Exploring a nanobody interface on a nematode oxidoreductase

The surface this nanobody covers is a patchwork of helices, strands and loops on an NADP-dependent oxidoreductase domain-containing protein from Rhabditida. All structures and binding outcomes here are computer predictions, not measurements.

Target: MLFQKEGSDKTAYSDEDYLTTWKSLEECVKEGKIRSIGLANFNHKQIERLLANCTIKPALLQVECHPYFQQKKLRAFCNERGIVVNAYSSLANPGSAYFRKEDDPNVLTDPVMKKIAEAHKKSTAQVALRWAVQQNIIVIPKSTREQIIRENADLFDFQLIDGEMKAIDGMDRGWRILHLDSDADHPLYPFSEEY

Starting nanobody: EVQLVESGGGLVQPGGSLRLSCAASGSIFFIIYEAWYRQAPGKGRELVAGILNGRYTLYADSVKGRFTISRDNAKNTLYLQMNSLRPEDTAVYYCAFLLYDLERRRIGDYWGQGTLVTVSS

Modelled complex:
């Protein structure tokens, strides 16, 4: 659960002991081959173990994070340690039939999101992304549709007020979309911990 | 703190070309969104071209096929190549970044001061 990419903040996931992989990435940073390294899908105990054994601290943690799964404890843990959270599934993957059931909640149609979006003359996607940005969560919205890409890019001209932020905070229900259940028996599986 | 400096503006005839540069300096940062905006006299600021998460480019309909946005990561510089320029492209062009500043530990909006492009017939 490590990230490495030339000039990028993307993260990688590995089945090996992550300390061994981390030491190799630290050498790449020391050699100037990469700028920074981070984590993906780590729980707080794994981060503590890595921090106790590293010479270069992780810059970020990439995890699922969206209005229905806000990661409040893990985000607080990371923020206290100078690790920025980078959210995947930041719109809760409303178009993914592989990860979703018919009755699953939908951020893009949620009444709380619609009310706020209407008040700002924005889309519900823009509201969700703005909510993340205002909490120092780096967003990676995944979309191939040009209109959605345009909406995701147009976040500069509005801000959510405290009441709106609190309303979205109330949407948290611990709803994880990506469980990685095929790896659940792995000793390094991260999602058995509360966070 | 992150600072953005635009350059490359000037006077050009219709059909001509210019390349705008936006050099970013200061803190180490992670870019979420980077873009060129423009503002013509008496008009609001409008998006010209952007790059989301370093991967997805987008263009205003009025510039598609004529303008190209690109980034040089080694130089921390955002470019706008403007070809087939028209008088209606006359504006002050601004670069803008939504980024996480590692030293300030904060996401914020950063804007350059602008560079004037004049396309005179």
């Amino acid at each position: 659960m490590l990230f490495q990419k030339e000039g990028s903040d993307k993260t990688a996931y590995s089945d090996e002991d992550y300390l061994t992989t981390w030491k190799s990435l630290e050498e790449c940073v020391k050699e100037g081959k990469i700028r920074s390294i981070g984590l993906a899908n780590f729980n707080h105990k794994q981060i503590e173990r890595l921090l106790a054994n590293c010479t270069i601290k992780p810059a970020l943690l990439q995890v699922e994070c969206h209005p229905y799964f806000q990661q409040k404890k893990l985000r607080a843990f990371c923020n206290e340690r100078g690790i920025v959270v980078n959210a995947y599934s930041s719109l809760a993957n409303p178009g993914s039939a592989y990860f979703r059931k018919e009755d699953d909640p939908n951020v893009l149609t949620d009444p709380v999101m619609k009310k706020i979006a209407e008040a700002h003359k924005k889309s519900t996607a823009q509201v969700a992304l703005r909510w993340a940005v205002q909490q120092n969560i780096i967003v990676i919205p995944k979309s191939t549709r040009e209109q959605i890409i345009r909406e995701n890019a147009d976040l500069f001209d509005f801000q959510l007020i405290d009441g709106e932020m609190k309303a979205i905070d109330g949407m948290d229900r611990g709803w994880r979309i990506l469980h990685l259940d095929s790896d659940a028996d792995h000793p390094l599986y991260p999602f058995s911990e509360e966070y | 703190e992150v600072q953005l400096v635009e350059s490359g503006g000037g006077l050009v005839q219709p059909g001509g070309s210019l390349r705008l540069s936006c050099a970013a300096s200061g803190s180490i940062f992670f870019i979420i969104y980077e873009a060129w905006y423009r503002q013509a006299p008496g008009k609001g600021r409008e998006l010209v071209a952007g790059i989301l998460n370093g991967r997805y480019t987008l263009y205003a309909d009025s510039v598609k096929g004529r303008f190209t946005i690109s980034r040089d990561n080694a130089k921390n510089t955002l470019y706008l190549q403007m070809n087939s320029l028209r008088p209606e492209d006359t504006a002050v062009y601004y670069c803008a970044f939504l980024l996480y500043d590692l030293e300030r530990r904060r996401i914020g909006d950063y804007w350059g001061q602008g560079t004037l492009v004049t396309v005179s017939s």

Numbering runs sequentially along each chain rather than following an antibody scheme. Each mutant alters the current lead, the best nanobody so far, beginning with the starting sequence.

Tyr33Gly + Tyr100Phe changes a CDR1 tyrosine lying against target Ala153 and Phe156, and a CDR3 tyrosine against target Val84 and Ile138. Is this mutant predicted to bind worse than the current lead?

Result: Yes, worse. Phe100 keeps both partners, but Gly33 only grazes target Phe156. Removing that side chain probably leaves a gap, though either substitution could contribute.

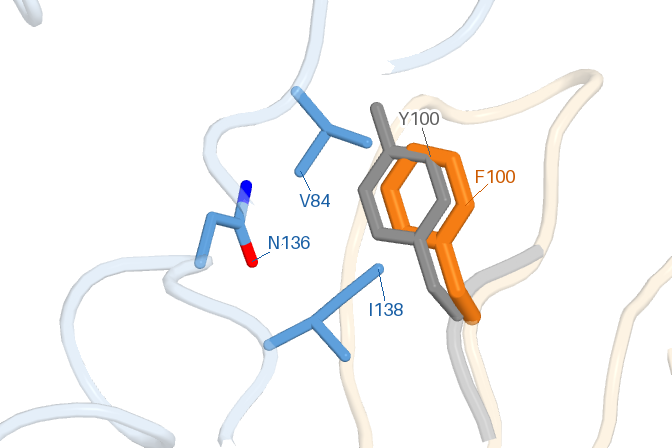
Tyr100Phe near target Val84, Asn136 and Ile138, with old side chains gray, new ones orange and target residues blue. These views use one predicted model apiece and draw its polar contacts as dashes; only those that persist from model to model count as bonds in the text.

In CDR1, Phe30 meets target Val84 and Ile138, while Tyr56 in CDR2 meets target Ile149. Would you expect Phe30Leu + Tyr56His to be a gain or a loss for binding?

Result: Seemingly a loss. His56 retains its partner, but the nanobody shifts and Leu30 turns to target Leu2 and Phe3. Binder Tyr100 also loses target Ile138, suggesting that the Phe30 ring helps organize this hydrophobic patch.

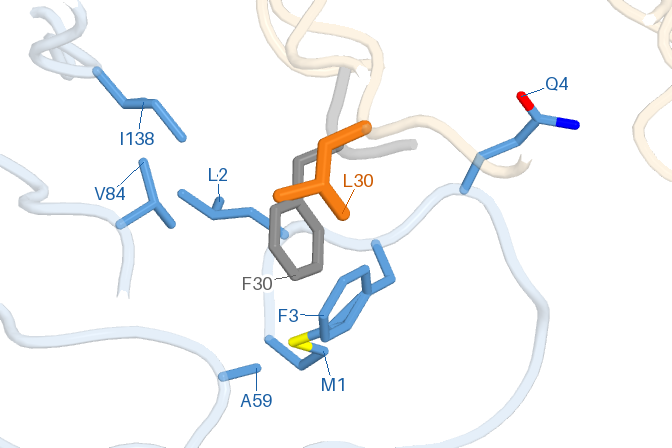
Phe30Leu near target Leu2, Phe3, Val84 and Ile138.

Ile32 in CDR1 rests on target Ile138, and neighboring Tyr33 on target Ala153 and Phe156. Does Ile32Val + Tyr33Lys disrupt the predicted association?

Result: Yes, severely. No reliable binding arrangement emerges. Placing lysine's charge against nonpolar side chains is a plausible cause.

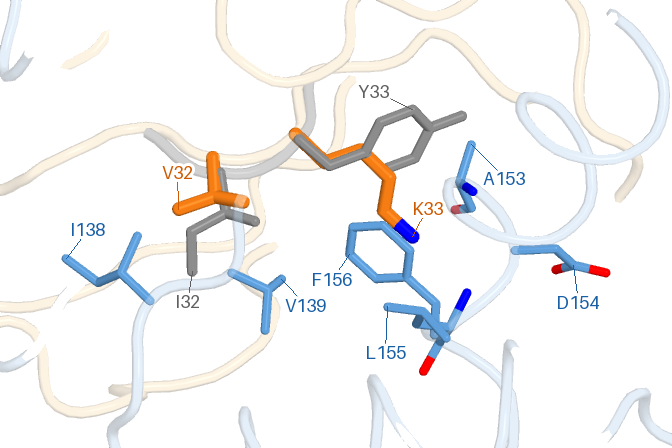
Ile32Val + Tyr33Lys, laid onto the earlier design's pose, near target Ile138, Ala153 and Phe156.

Ile32Leu + Asp109Phe changes the same partner of target Ile138, along with a CDR3 aspartate beside target Phe156. Is modelled binding worse than the current lead's?

Result: Yes, worse. Both new residues keep those partners, but the nanobody repositions. The contacts do not explain the decline.

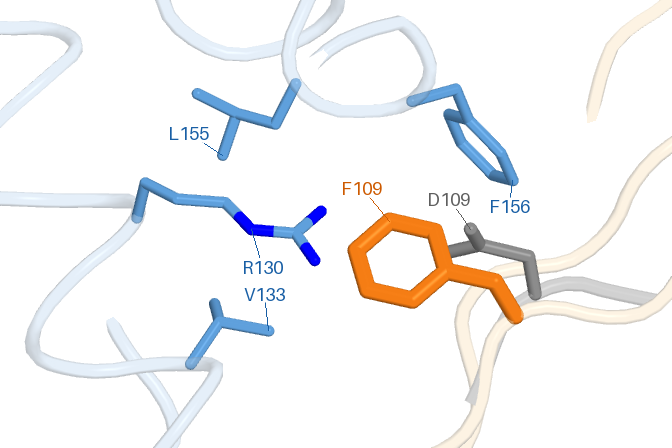
Asp109Phe near target Arg130, Val133 and Phe156.

In CDR3, Tyr100 covers target Val84 and Ile138, while Arg106 just brushes target Asn136. Is Tyr100Leu + Arg106Lys a predicted gain or loss?

Result: Seemingly a loss. Leu100 adds target Leu60, and Lys106 remains peripheral. However, the nanobody moves, separating its Phe30 from target Ile138 and its Ile107 from target Val133. New contacts elsewhere apparently fail to compensate.

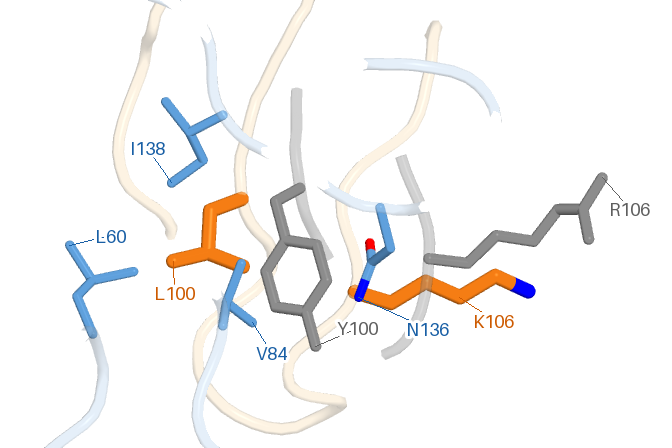
Tyr100Leu + Arg106Lys near target Leu60, Val84, Asn136 and Ile138.

Leu58 in CDR2 leans on target Ile149 and Arg150, and Arg105 in CDR3 skims target Gly82 and Asn136. Does Leu58Ala + Arg105Gly disrupt the modelled association?

Result: No, it is essentially unaffected. Ala58 makes no lasting contact, while the Gly105 backbone hydrogen-bonds to target Asn136 and binder Phe29 gains target Ala59 and Val84. Both old side chains may be dispensable, or gains may offset losses.

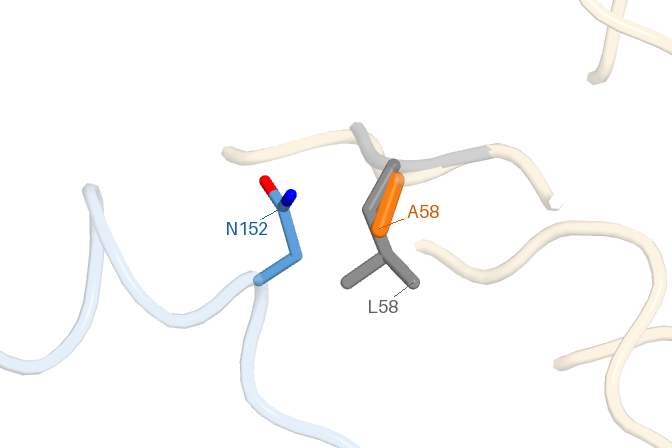
Leu58Ala near target Asn152, with the old binder laid onto the new pose.

Phe97Glu + Leu98Gly alters adjacent CDR3 residues. Phe97 grazes target Phe156, whereas Leu98 sits against both that ring and target Val133. Is the mutant expected to bind worse than the current lead?

Result: Yes, worse. Glu97 finds no stable partner, Gly98 hardly reaches target Phe156, and the nanobody shifts. Leucine probably supplies hydrophobic filling that glycine cannot.

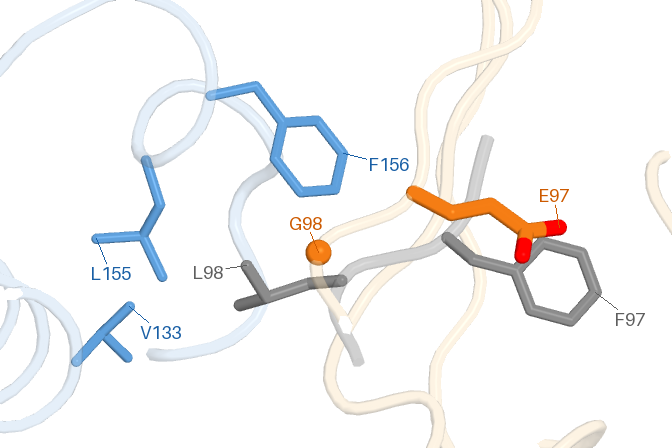
Phe97Glu + Leu98Gly near target Val133, Leu155 and Phe156.

Phe30Val + Asn53Val replaces the ring against target Val84 and Ile138, and a CDR2 asparagine lightly touching target Val139, Ile140 and Pro141. Would you predict a gain or a loss?

Result: Seemingly a loss. The nanobody resettles, with Val30 against target Phe3 and Val53 lacking a steady partner. Like leucine earlier, valine leaves the original patch, suggesting that position 30 suits an aromatic ring.

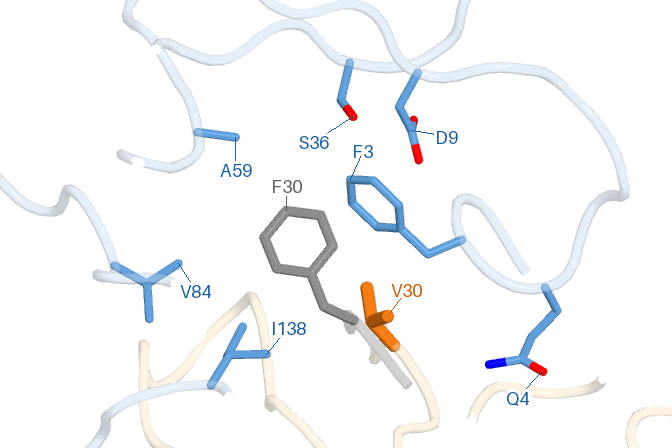
Phe30Val near target Phe3, Val84 and Ile138.

Binder Tyr33 and Leu98 share target Phe156, and also touch target Ala153 and Val133, respectively. Does Tyr33Val + Leu98Tyr disrupt the predicted association?

Result: Yes, severely. The mutant has no dependable placement on the target. Shrinking one side chain while enlarging the other may spoil the fit around their shared partner.

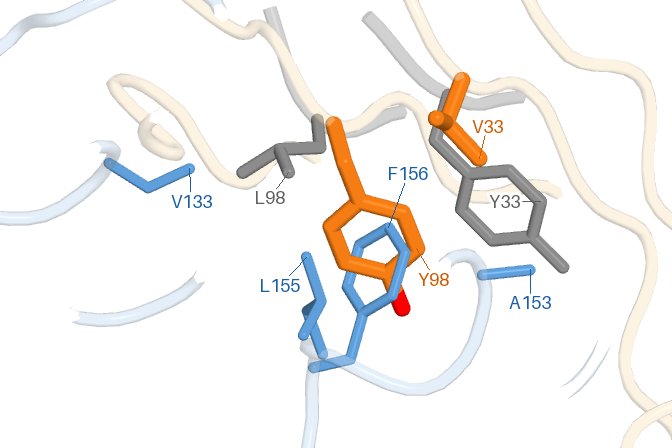
Tyr33Val + Leu98Tyr, laid onto the earlier design's pose, near target Val133, Ala153 and Phe156.

Tyr33Ile + Asp109Ile changes two residues bordering target Phe156, the tyrosine also meeting target Ala153. Is this mutant predicted to bind worse than the current lead?

Result: No, better, and both substitutions carry forward. Ile33 keeps the old partners and adds target Leu155, while Ile109 stays against target Phe156. Branched hydrocarbon side chains probably suit this nonpolar spot better than a bulky tyrosine and a charged aspartate, though their contributions cannot be separated.

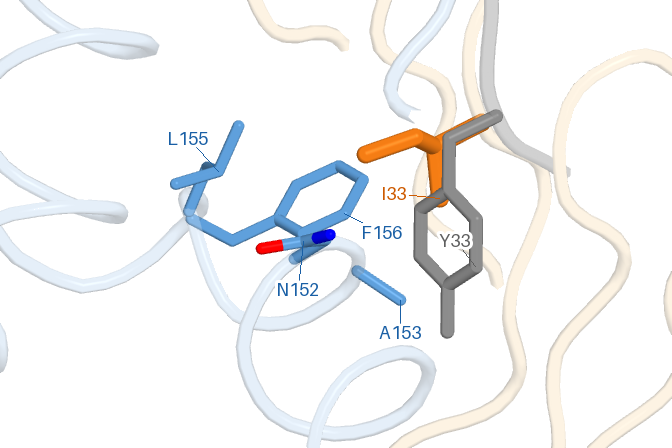
Tyr33Ile near target Ala153, Leu155 and Phe156.

In CDR2 of the new lead, Leu52 contacts target Pro141 and Ile149, and the Tyr59 backbone hydrogen-bonds to target Arg150. Is Leu52Tyr + Tyr59Asp an expected gain or loss?

Result: Seemingly a loss. Tyr52 trades target Ile149 for Asn152. Asp59 preserves the backbone bond but brings negative charge near target Glu146, so repulsion may compound a poorer fit.

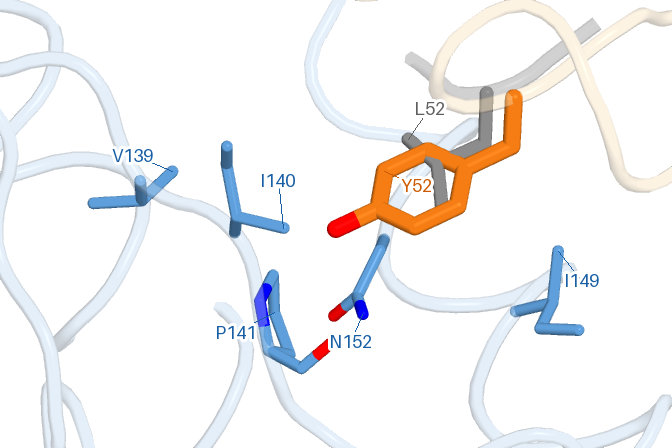
Leu52Tyr near target Pro141, Ile149 and Asn152.

Binder Ile33 nestles against target Ala153, Leu155 and Phe156, and Tyr56 against target Ile149. Does Ile33Trp + Tyr56Gln disrupt the modelled association?

Result: Yes, it is weakened. Trp33 retains only target Ala153, and binder Tyr37 and Ala96 lose target Phe156, suggesting that tryptophan props the surfaces apart. Gln56 exchanges its hydrophobic contact for a hydrogen bond to the backbone of target Ser143.

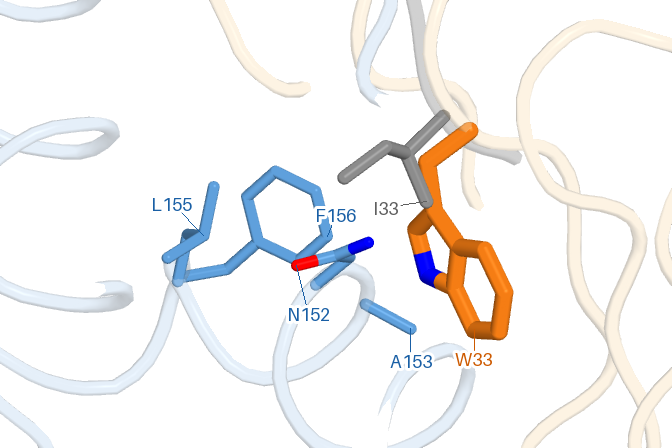
Ile33Trp near target Ala153, Leu155 and Phe156.

Ile33Val + Leu52Trp shortens the residue touching target Ala153, Leu155 and Phe156, and enlarges the one touching target Pro141 and Ile149. Is predicted binding worse than the current lead's?

Result: Yes, worse. Val33 keeps only target Phe156, while Trp52, like tyrosine before it, swaps target Ile149 for Asn152. Valine seems too short and tryptophan poorly shaped.

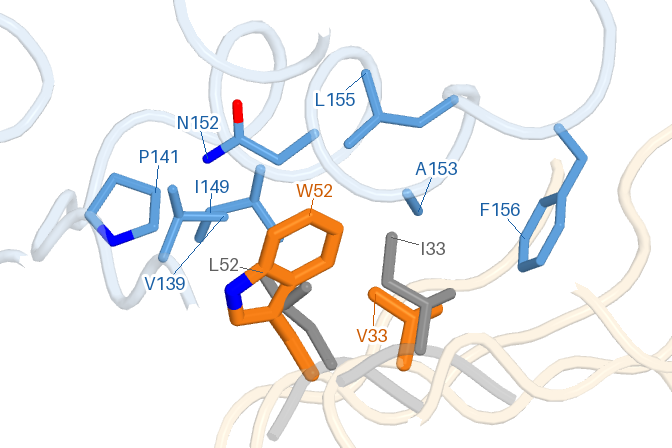
Ile33Val + Leu52Trp near target Pro141, Ile149, Asn152 and Phe156.

In CDR2, Tyr56 and Leu58 both lie against target Ile149, with Leu58 also meeting target Arg150. Would you expect Tyr56Phe + Leu58Gly to be a gain or a loss?

Result: Seemingly a gain, and this mutant becomes the current lead. Phe56 keeps its partner, while Gly58 only skims the surface. Binder Leu47 now reaches target Arg150 and Asp154, and binder Ala35 reaches target Phe156. Removing leucine may allow closer seating, but since the alanine mutant broke even, glycine's extra flexibility or the lost tyrosine hydroxyl may also matter.

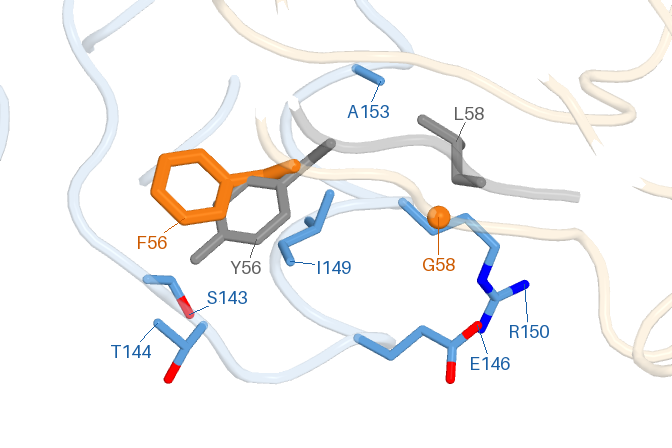
Tyr56Phe + Leu58Gly near target Glu146, Ile149 and Arg150.

Binder Leu52 now touches target Pro141, Ile149, Asn152 and Ala153, while Gly58 brushes target Glu146, Ile149 and Arg150. Does Leu52His + Gly58Ile disrupt the predicted association?

Result: Yes, severely. Ile58 presses against target Ile149 and Arg150, but His52 is left grazing target Ile149. The nanobody shifts, and its Ile33, Ala35 and Tyr37 lose target Leu155, Phe156 and Asp154, respectively. Renewed bulk at 58 and polarity at 52 could both hinder close seating.

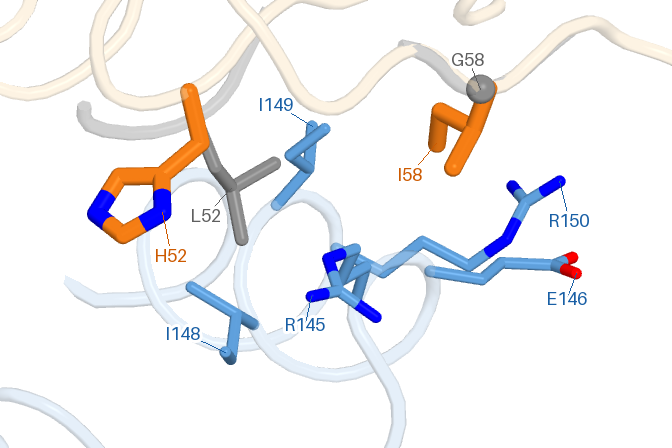
Leu52His + Gly58Ile near target Glu146, Ile149 and Arg150, with the old binder laid onto the new pose.

The best design overall carries Tyr33Ile + Tyr56Phe + Leu58Gly + Asp109Ile. Its interface is confidently modelled, and it is predicted to bind far better than the starting nanobody.

Final nanobody: EVQLVESGGGLVQPGGSLRLSCAASGSIFFIIIEAWYRQAPGKGRELVAGILNGRFTGYADSVKGRFTISRDNAKNTLYLQMNSLRPEDTAVYYCAFLLYDLERRRIGIYWGQGTLVTVSS

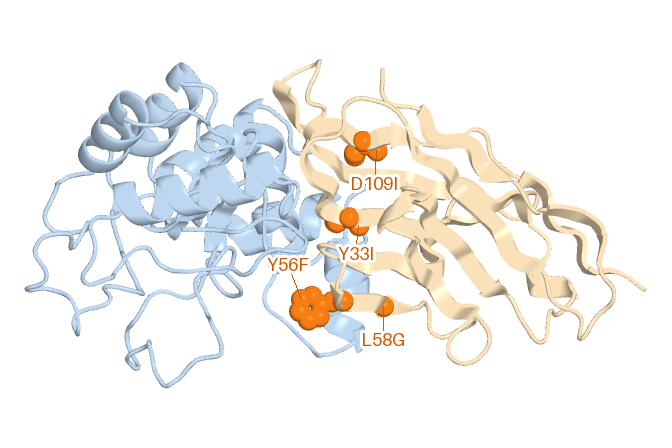
The whole final complex, with the target pale blue, the binder pale orange and side chains that differ from the start as orange spheres.

For this target, the predictions favor well-fitted hydrophobic coverage, although paired substitutions leave individual preferences tentative. Target Phe156 is the hub, surrounded by binder Ile33, Ala35, Tyr37, Ala96, Leu98, Ile109 and Trp111. Isoleucine at 33 and 109 and leucine at 98 suit it best among the residues tried. The patch around target Val84 and Ile138 favors the binder's aromatic Phe29, Phe30 and Tyr100, alongside Ile32 and Ile107. Near target Ile149, the preference is for leucine at binder position 52, phenylalanine at 56 and glycine at 58.

Polar links complete the modelled interface: binder Tyr37 to target Asp154, binder Asn53 to the backbone of target Val139, binder Lys64 to target Glu146, and binder backbone bonds to target Asn136 and Arg150. The predictions discourage charge, large rings or very short side chains at binder position 33, rings at 52, smaller aliphatic residues at 30, renewed bulk at 58 and an acid near target Glu146.